# Substitutions in a minibinder against gluconate 5-dehydrogenase

The target is gluconate 5-dehydrogenase.

Target sequence: MAALFDVSGRVVCVTGASSGLGRQAATMLAQAGAKVIGVARRAEELEAWNNSTEGQTAYVTADLADRAALKKVAVQVSMPFGTVDVLINAAGINTRQHADEVTDTGWDVTLNLNLAAPFFLAQALVPAMKRKGWGRIINFASLQSQRAFPNGISYGASKGGVEQMTRAMAEAWSGYGITANAVAPGFFRTELTGPVFADPELAQRNADQTCIGRNGEPVDLDGPLMFFCAPASDYVTGQTLFVDGGFTAK

Starting binder sequence: SREEAIERMKEFYERTQGMSSEEFEKAYKEFKKELLAELEKNDGDEDTSWLLDLLPNLDAEEFRDLFRN

Structure prediction before any mutation:
Amino acid sequence: MAALFDVSGRVVCVTGASSGLGRQAATMLAQAGAKVIGVARRAEELEAWNNSTEGQTAYVTADLADRAALKKVAVQVSMPFGTVDVLINAAGINTRQHADEVTDTGWDVTLNLNLAAPFFLAQALVPAMKRKGWGRIINFASLQSQRAFPNGISYGASKGGVEQMTRAMAEAWSGYGITANAVAPGFFRTELTGPVFADPELAQRNADQTCIGRNGEPVDLDGPLMFFCAPASDYVTGQTLFVDGGFTAK
Amino acid sequence: SREEAIERMKEFYERTQGMSSEEFEKAYKEFKKELLAELEKNDGDEDTSWLLDLLPNLDAEEFRDLFRN
Repeated sequence: MAALFDVSGRVVCVTGASSGLGRQAATMLAQAGAKVIGVARRAEELEAWNNSTEGQTAYVTADLADRAALKKVAVQVSMPFGTVDVLINAAGINTRQHADEVTDTGWDVTLNLNLAAPFFLAQALVPAMKRKGWGRIINFASLQSQRAFPNGISYGASKGGVEQMTRAMAEAWSGYGITANAVAPGFFRTELTGPVFADPELAQRNADQTCIGRNGEPVDLDGPLMFFCAPASDYVTGQTLFVDGGFTAK
Repeated sequence: SREEAIERMKEFYERTQGMSSEEFEKAYKEFKKELLAELEKNDGDEDTSWLLDLLPNLDAEEFRDLFRN
């Protein structure tokens, strides 16, 4: 039983590791005995995470919206601990621009960070996973993969793309022992959602829409992410799991 | 070993710092060929096999960027 959920010794790359859900995932996995490489833009935040986290950690500073840099990033994340076993694509941005105000730059950054980077990082790391015959790709989808929220045009397009890309990754790579899945978080209290949670009435309206009756906390993703990283999920691939307190169930 | 391969790449980066872009690109192509050939003799060594997968597609400027910061 414990061996099915054992991630100790696995090399895990977490994008978006300096804040929010990515930081919680990176911290939890390091504490569970994985060797974790955090990737994010801001070196100071990564260094703070690295210094405060128990376990074997390293970090790479990168702008993942820069597609030209992604081959370099794949090398950099492999240097501290060797072949990456698990890629968690938790980096994301939501510009929250109304459809009439979406700019070329806002569109491109969103698609590059939320959709292109997860694919091209995975593409670069997959050959080594194939050589090992084992690997995990865990993408971050969204409620907006399936639901339209105000000011969510580019974000929703990117996250709908992530949901379908996860299926396509499974089709392409799962025959080599690599599973590809996604988590779709509901309303979680993070730095990214700060404006929502600064308004108690809006936060409560979001909570009321869930079956559970509360908004998520970053720790609510620990179980689902551990499962997707562990041997226990060997037969689960191409799936998007909504971790949303039942928001999408009704 | 992974540490030895990384140290060789770092030493190459350091000894080529004064080269023009053209000189560096020529030197890098030779260095890359030599390193990959040595790693292929040890194919199956999980500690360095990721370089066999990643280094062939890394151009000279991308290589320099690994060590610039």

All structures and binding changes here are computed by a model that scores predicted interfaces; none is measured.

## W50H+N57E

What does W50H+N57E, in the binder's third helix, do to the starting design?

Result: Predicted affinity is far lower, and the start remains the working design. Binder Trp50 lies against target Ser78, Met79 and Gly82, while the backbone of binder Asn57 hydrogen-bonds to target Lys71. The variant has no reliably modelled complex. Histidine may be too small and polar to replace tryptophan, but the two effects cannot be separated.

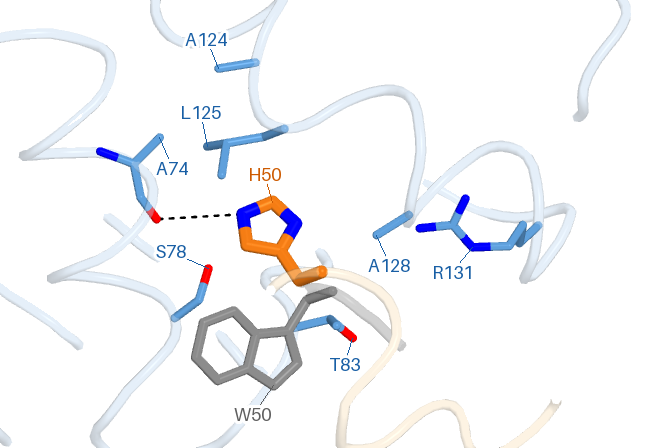
W50H is shown with the old side chain gray, the new one orange and target residues blue, including Ser78, Thr83 and Ala128. Throughout, dashed lines are the polar contacts of just the one model drawn; a bond that most other predictions lack is treated as absent in the text.

## R2F+L58K

How does the binder respond to R2F+L58K?

Result: Predicted binding is greatly reduced, and neither substitution is kept. In the binder's first helix, Arg2 hydrogen-bonds to the backbone of target Met79 and Pro80, and loop residue Leu58 covers target Val75. The variant's placement is uncertain. Phenylalanine cannot make those hydrogen bonds and lysine brings charge to a nonpolar contact, so either could be responsible.

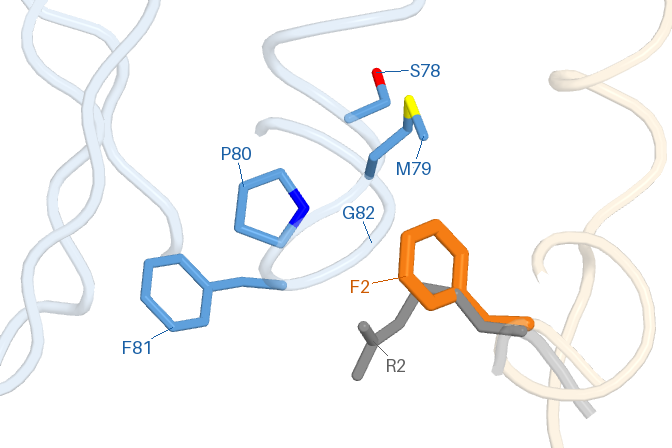
R2F is overlaid on the earlier design's pose beside target Met79, Pro80 and Phe81.

## D43Q+E46T

What happens when D43Q+E46T removes two negative charges from a binder loop?

Result: Predicted binding is essentially unchanged, so the working design stands. Binder Asp43 forms a salt bridge with target Arg131, whereas Gln43 finds no lasting partner. Binder Glu46 rests on target Lys132, whereas Thr46 only grazes target Thr83. Neither original contact appears essential.

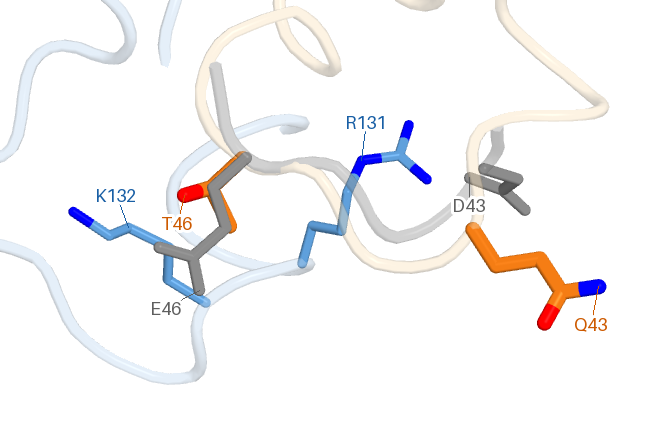
D43Q and E46T appear with target Arg131 and Lys132.

## W50Y

What does W50Y do by itself?

Result: It is expected to reduce affinity sharply and is discarded. No dependable pose replaces the one in which binder Trp50 covers target Ser78, Met79 and Gly82. Tyrosine is also aromatic, so this patch probably needs the breadth and shape of tryptophan's double ring.

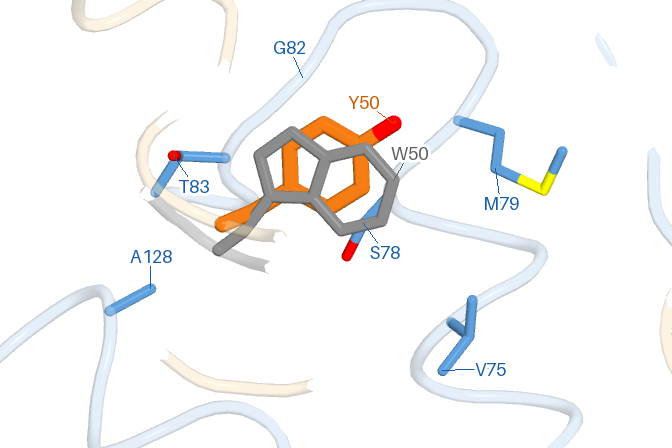
W50Y is drawn near target Ser78, Met79 and Gly82.

## L58I+F67W

How do the hydrophobic exchanges L58I+F67W fare?

Result: Predicted affinity is about the same, and the pair is not adopted. Binder Ile58 retains leucine's contact with target Val75 and also reaches Lys71. In the binder's fourth helix, Trp67 meets target Met79 as phenylalanine does. Binder Leu66 gains a backbone hydrogen bond to target Gln76, while binder Asp43 loses its salt bridge. Preserving nonpolar character may explain the tolerance.

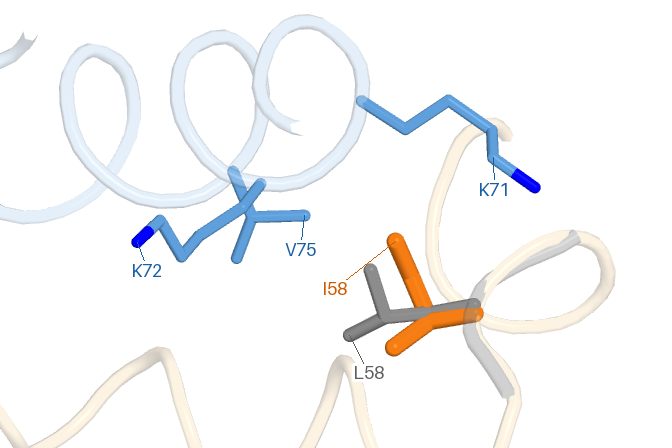
L58I is shown beside target Lys71, Lys72 and Val75.

## E46D+L66F

What follows from E46D+L66F?

Result: This design is far inferior by the score and is dropped. Binder Glu46 touches target Lys132, and binder Leu66, in the fourth helix, fits among target Lys72, Val75 and Gln76. The variant cannot be placed with confidence. A rigid ring may crowd leucine's site, although the shorter acid could also contribute.

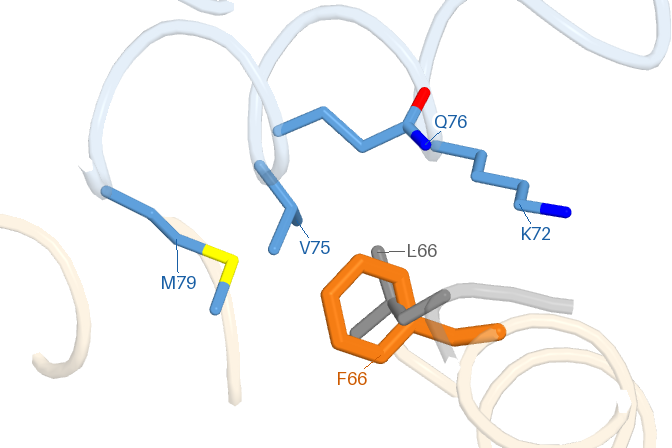
L66F appears with target Lys72, Val75, Gln76 and Met79.

## L54K+E62Q

What is the effect of L54K+E62Q, in the binder's third and fourth helices?

Result: Predicted affinity is much lower, leaving the working design in place. Binder Leu54 sits against target Ala74, Val75 and Ala124, and binder Glu62 forms a salt bridge with target Lys71. The variant yields no trustworthy complex. Burying lysine in that nonpolar patch is plausibly costly, and glutamine cannot maintain the charge pair.

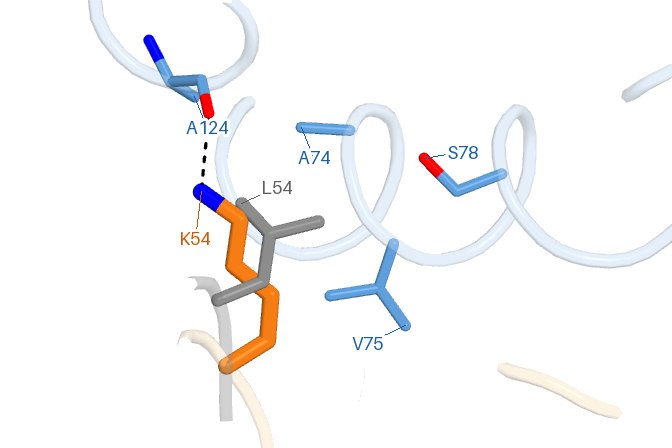
L54K is drawn with target Ala74, Val75 and Ala124.

## E62D

What happens when E62D shortens the binder's acid by one carbon?

Result: Predicted binding is improved, and this becomes the working design. Binder Asp62 lies against target Lys72 instead of pairing with Lys71. Binder Leu58 also gains contact with target Lys72, while binder Asn57 loses its backbone hydrogen bond to target Lys71. The shorter side chain may let this region settle more snugly.

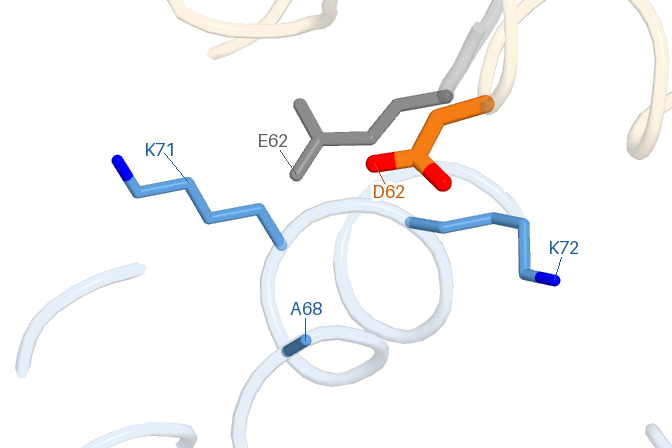
E62D is shown near target Ala68, Lys71 and Lys72.

## R2Y+D62E

How does R2Y+D62E compare with this working design?

Result: It is much inferior by the score and is set aside. Binder Arg2's hydrogen bonds to the target backbone and binder Asp62's contact with target Lys72 give way to an uncertain pose. Restoring glutamate undoes a gain, but the starting design docks with it, so losing arginine probably matters too.

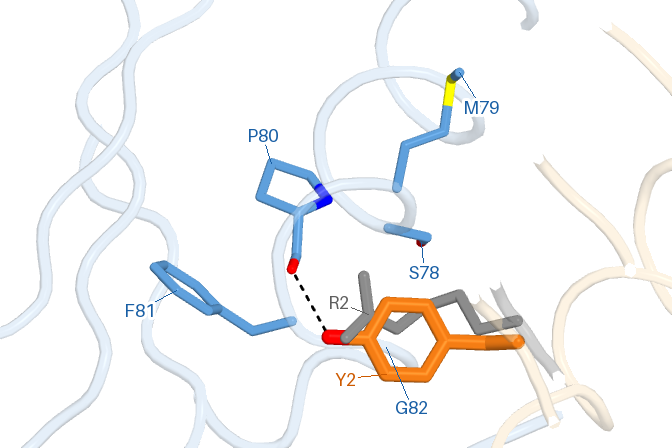
R2Y appears beside target Met79, Pro80 and Phe81.

## W50A+N57W

What if W50A+N57W moves tryptophan along the binder's third helix?

Result: Predicted binding is severely reduced, and the pair is rejected. In the working design, Trp50 covers target Ser78, Met79, Gly82 and Thr83, and binder Asn57 touches target Lys71. The variant has no convincing docked arrangement. Alanine likely leaves a gap that a tryptophan two turns away cannot fill.

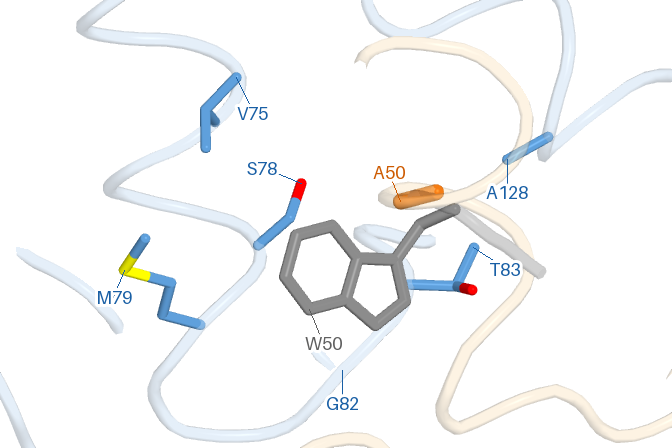
W50A is drawn with target Ser78, Met79, Gly82 and Thr83.

## D43P+G44D

What does D43P+G44D do in the loop before the binder's third helix?

Result: Predicted affinity is higher, and both substitutions enter the working design. Binder Asp43 by now only brushes target Arg131, whereas Pro43 hydrogen-bonds to it through the backbone. Binder position 44 has no stable contact before or after, but Glu46 gains a backbone hydrogen bond to target Thr83. Adding proline and removing glycine both restrict a backbone, so either may steady the loop.

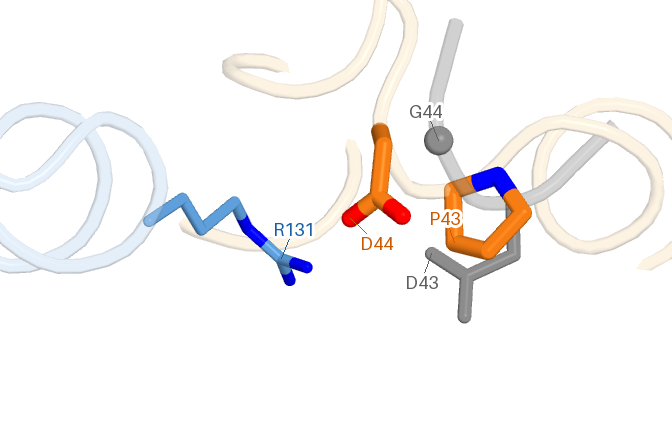
D43P and G44D are shown with target Arg131.

## S21A

What comes of S21A, in the binder's second helix?

Result: Predicted binding is practically unaltered, and serine stays. Neither residue makes lasting contact with the target, which fits the neutral outcome.

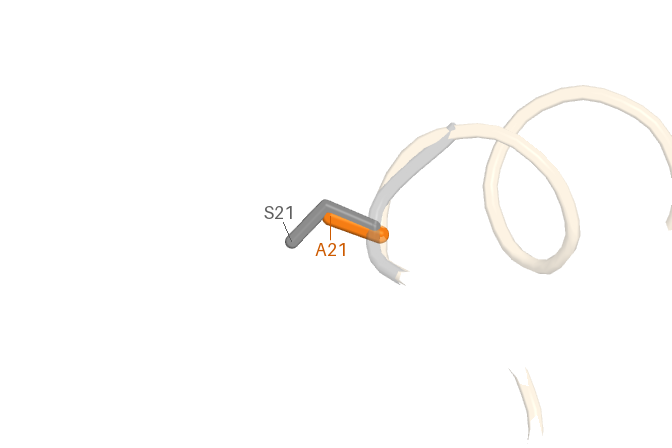
S21A is shown with no target residue near enough to draw.

## K29E+N57D

How do the two added acids of K29E+N57D affect the binder?

Result: The pair is expected to reduce affinity and is not retained. Binder position 29, in the second helix, has no persistent target contact either way. Binder Asp57 keeps asparagine's contact with target Lys71 and adds a salt bridge, and binder Ser49 gains a hydrogen bond to target Arg131. However, binder Arg2 trades target Pro80 and Phe81 for Gly82, and binder Pro43 loses its hydrogen bond. These losses may outweigh the gains.

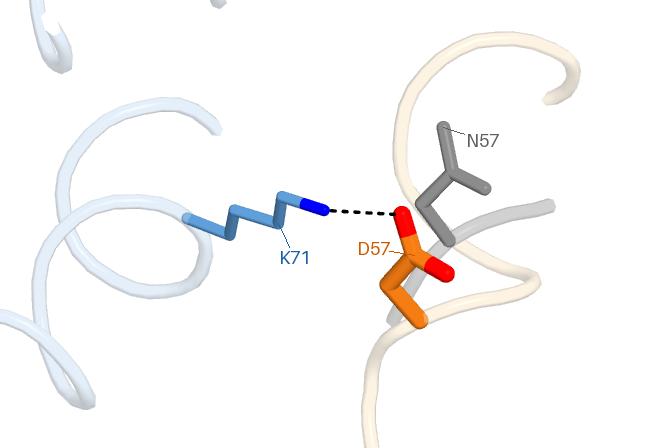
N57D appears beside target Lys71.

## I6T+L58F

What is the outcome of I6T+L58F?

Result: Predicted affinity is far lower, so the working design stands. Binder Ile6, in the first helix, meets target Met79, and binder Leu58 rests on target Lys72 and Val75. The variant's binding geometry is unresolved. Threonine offers less nonpolar surface, and phenylalanine may be too bulky where isoleucine is tolerated.

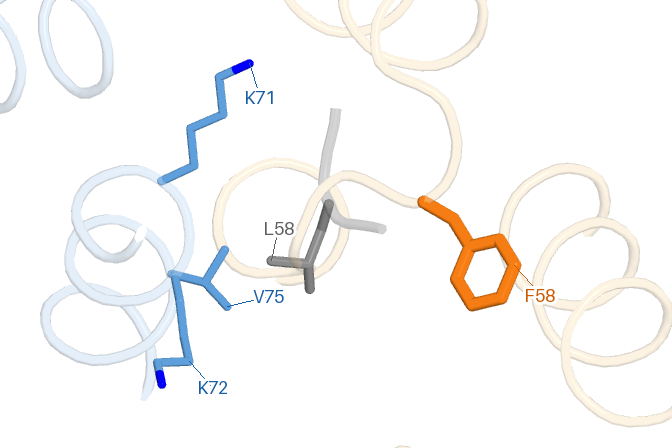
L58F is overlaid on the earlier design's pose near target Lys71, Lys72 and Val75.

## E46L+L51I

How does the binder fare with E46L+L51I?

Result: It is superior by the score and becomes the working design. Binder Leu46 still lies against target Lys132 but gives up glutamate's salt bridge there and the backbone hydrogen bond to target Thr83. Position 51, in the binder's third helix, makes no regular target contact with either residue. Binder Asp53 gains packing against target Ala128, while binder Leu54 loses target Ala124. Leucine may suit lysine's hydrocarbon stem, but the contacts do not clearly explain the gain.

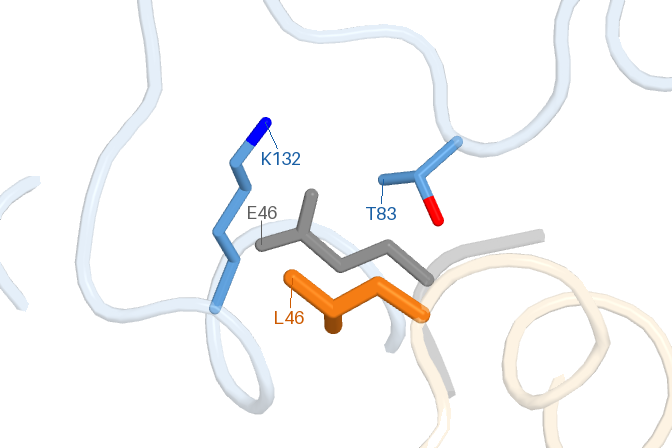
E46L is drawn with target Thr83 and Lys132.

## P43D+D62Q

What does P43D+D62Q change?

Result: Predicted binding is reduced, and neither substitution is kept. Binder Asp43 only skims target Arg131, without the backbone hydrogen bond that proline makes. Binder Gln62 hydrogen-bonds to the backbone of target Ala68, replacing aspartate's contact with target Lys72. Either loss could account for the decline.

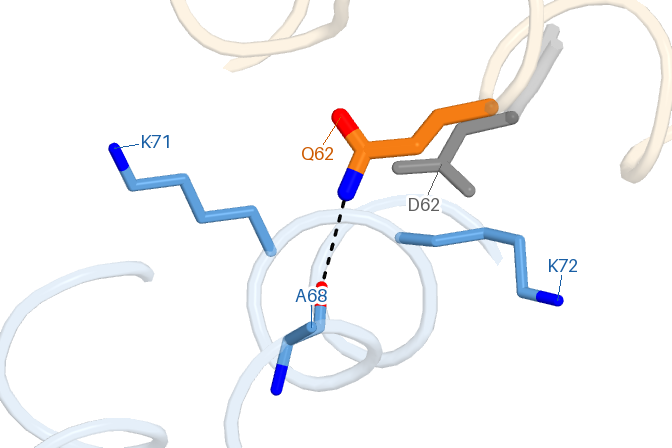
D62Q is shown near target Ala68, Lys71 and Lys72.

## The final design

The best design carries D43P+G44D+E46L+L51I+E62D. Its predicted affinity is far higher than the starting design's, and its interface is modelled with confidence.

Final sequence: SREEAIERMKEFYERTQGMSSEEFEKAYKEFKKELLAELEKNPDDLDTSWILDLLPNLDAEDFRDLFRN

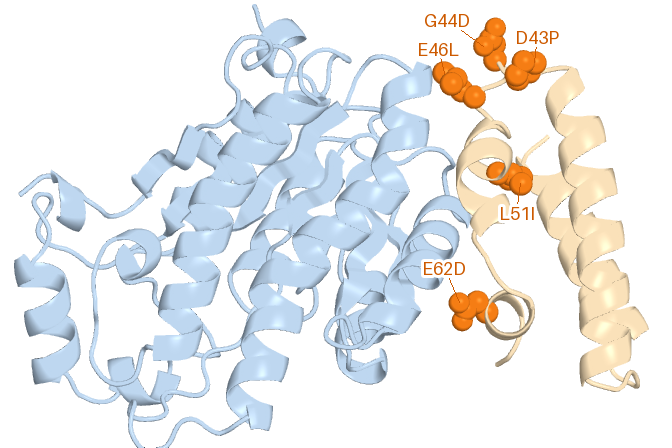
The whole final complex shows the target in pale blue, the binder in pale orange and the side chains that differ from the start as orange spheres.

## What does this target want from a binder?

The predictions favor a closely fitted hydrophobic center around target Val75 and Met79, formed by binder Ile6, Trp50, Leu54, Leu58, Leu66 and Phe67. The evidence is clearest for Trp50, where even tyrosine fares poorly. The others are tested only in pairs, which suggest keeping aliphatic side chains at 6, 54, 58 and 66 and allow a larger aromatic at 67.

At the rim, the predictions favor binder Arg2 against the target backbone, a short acid at binder position 62 beside target Lys72, and the pairs D43P+G44D and E46L+L51I in and near the loop facing target Arg131 and Lys132. Binder Asp53 forms a salt bridge with target Arg131 but is never varied.

Designs fare poorly in the predictions when they shrink binder Trp50, put lysine in the hydrophobic center, or carry aromatic rings at binder positions 2, 58 or 66. An added salt bridge is no guarantee of higher predicted affinity.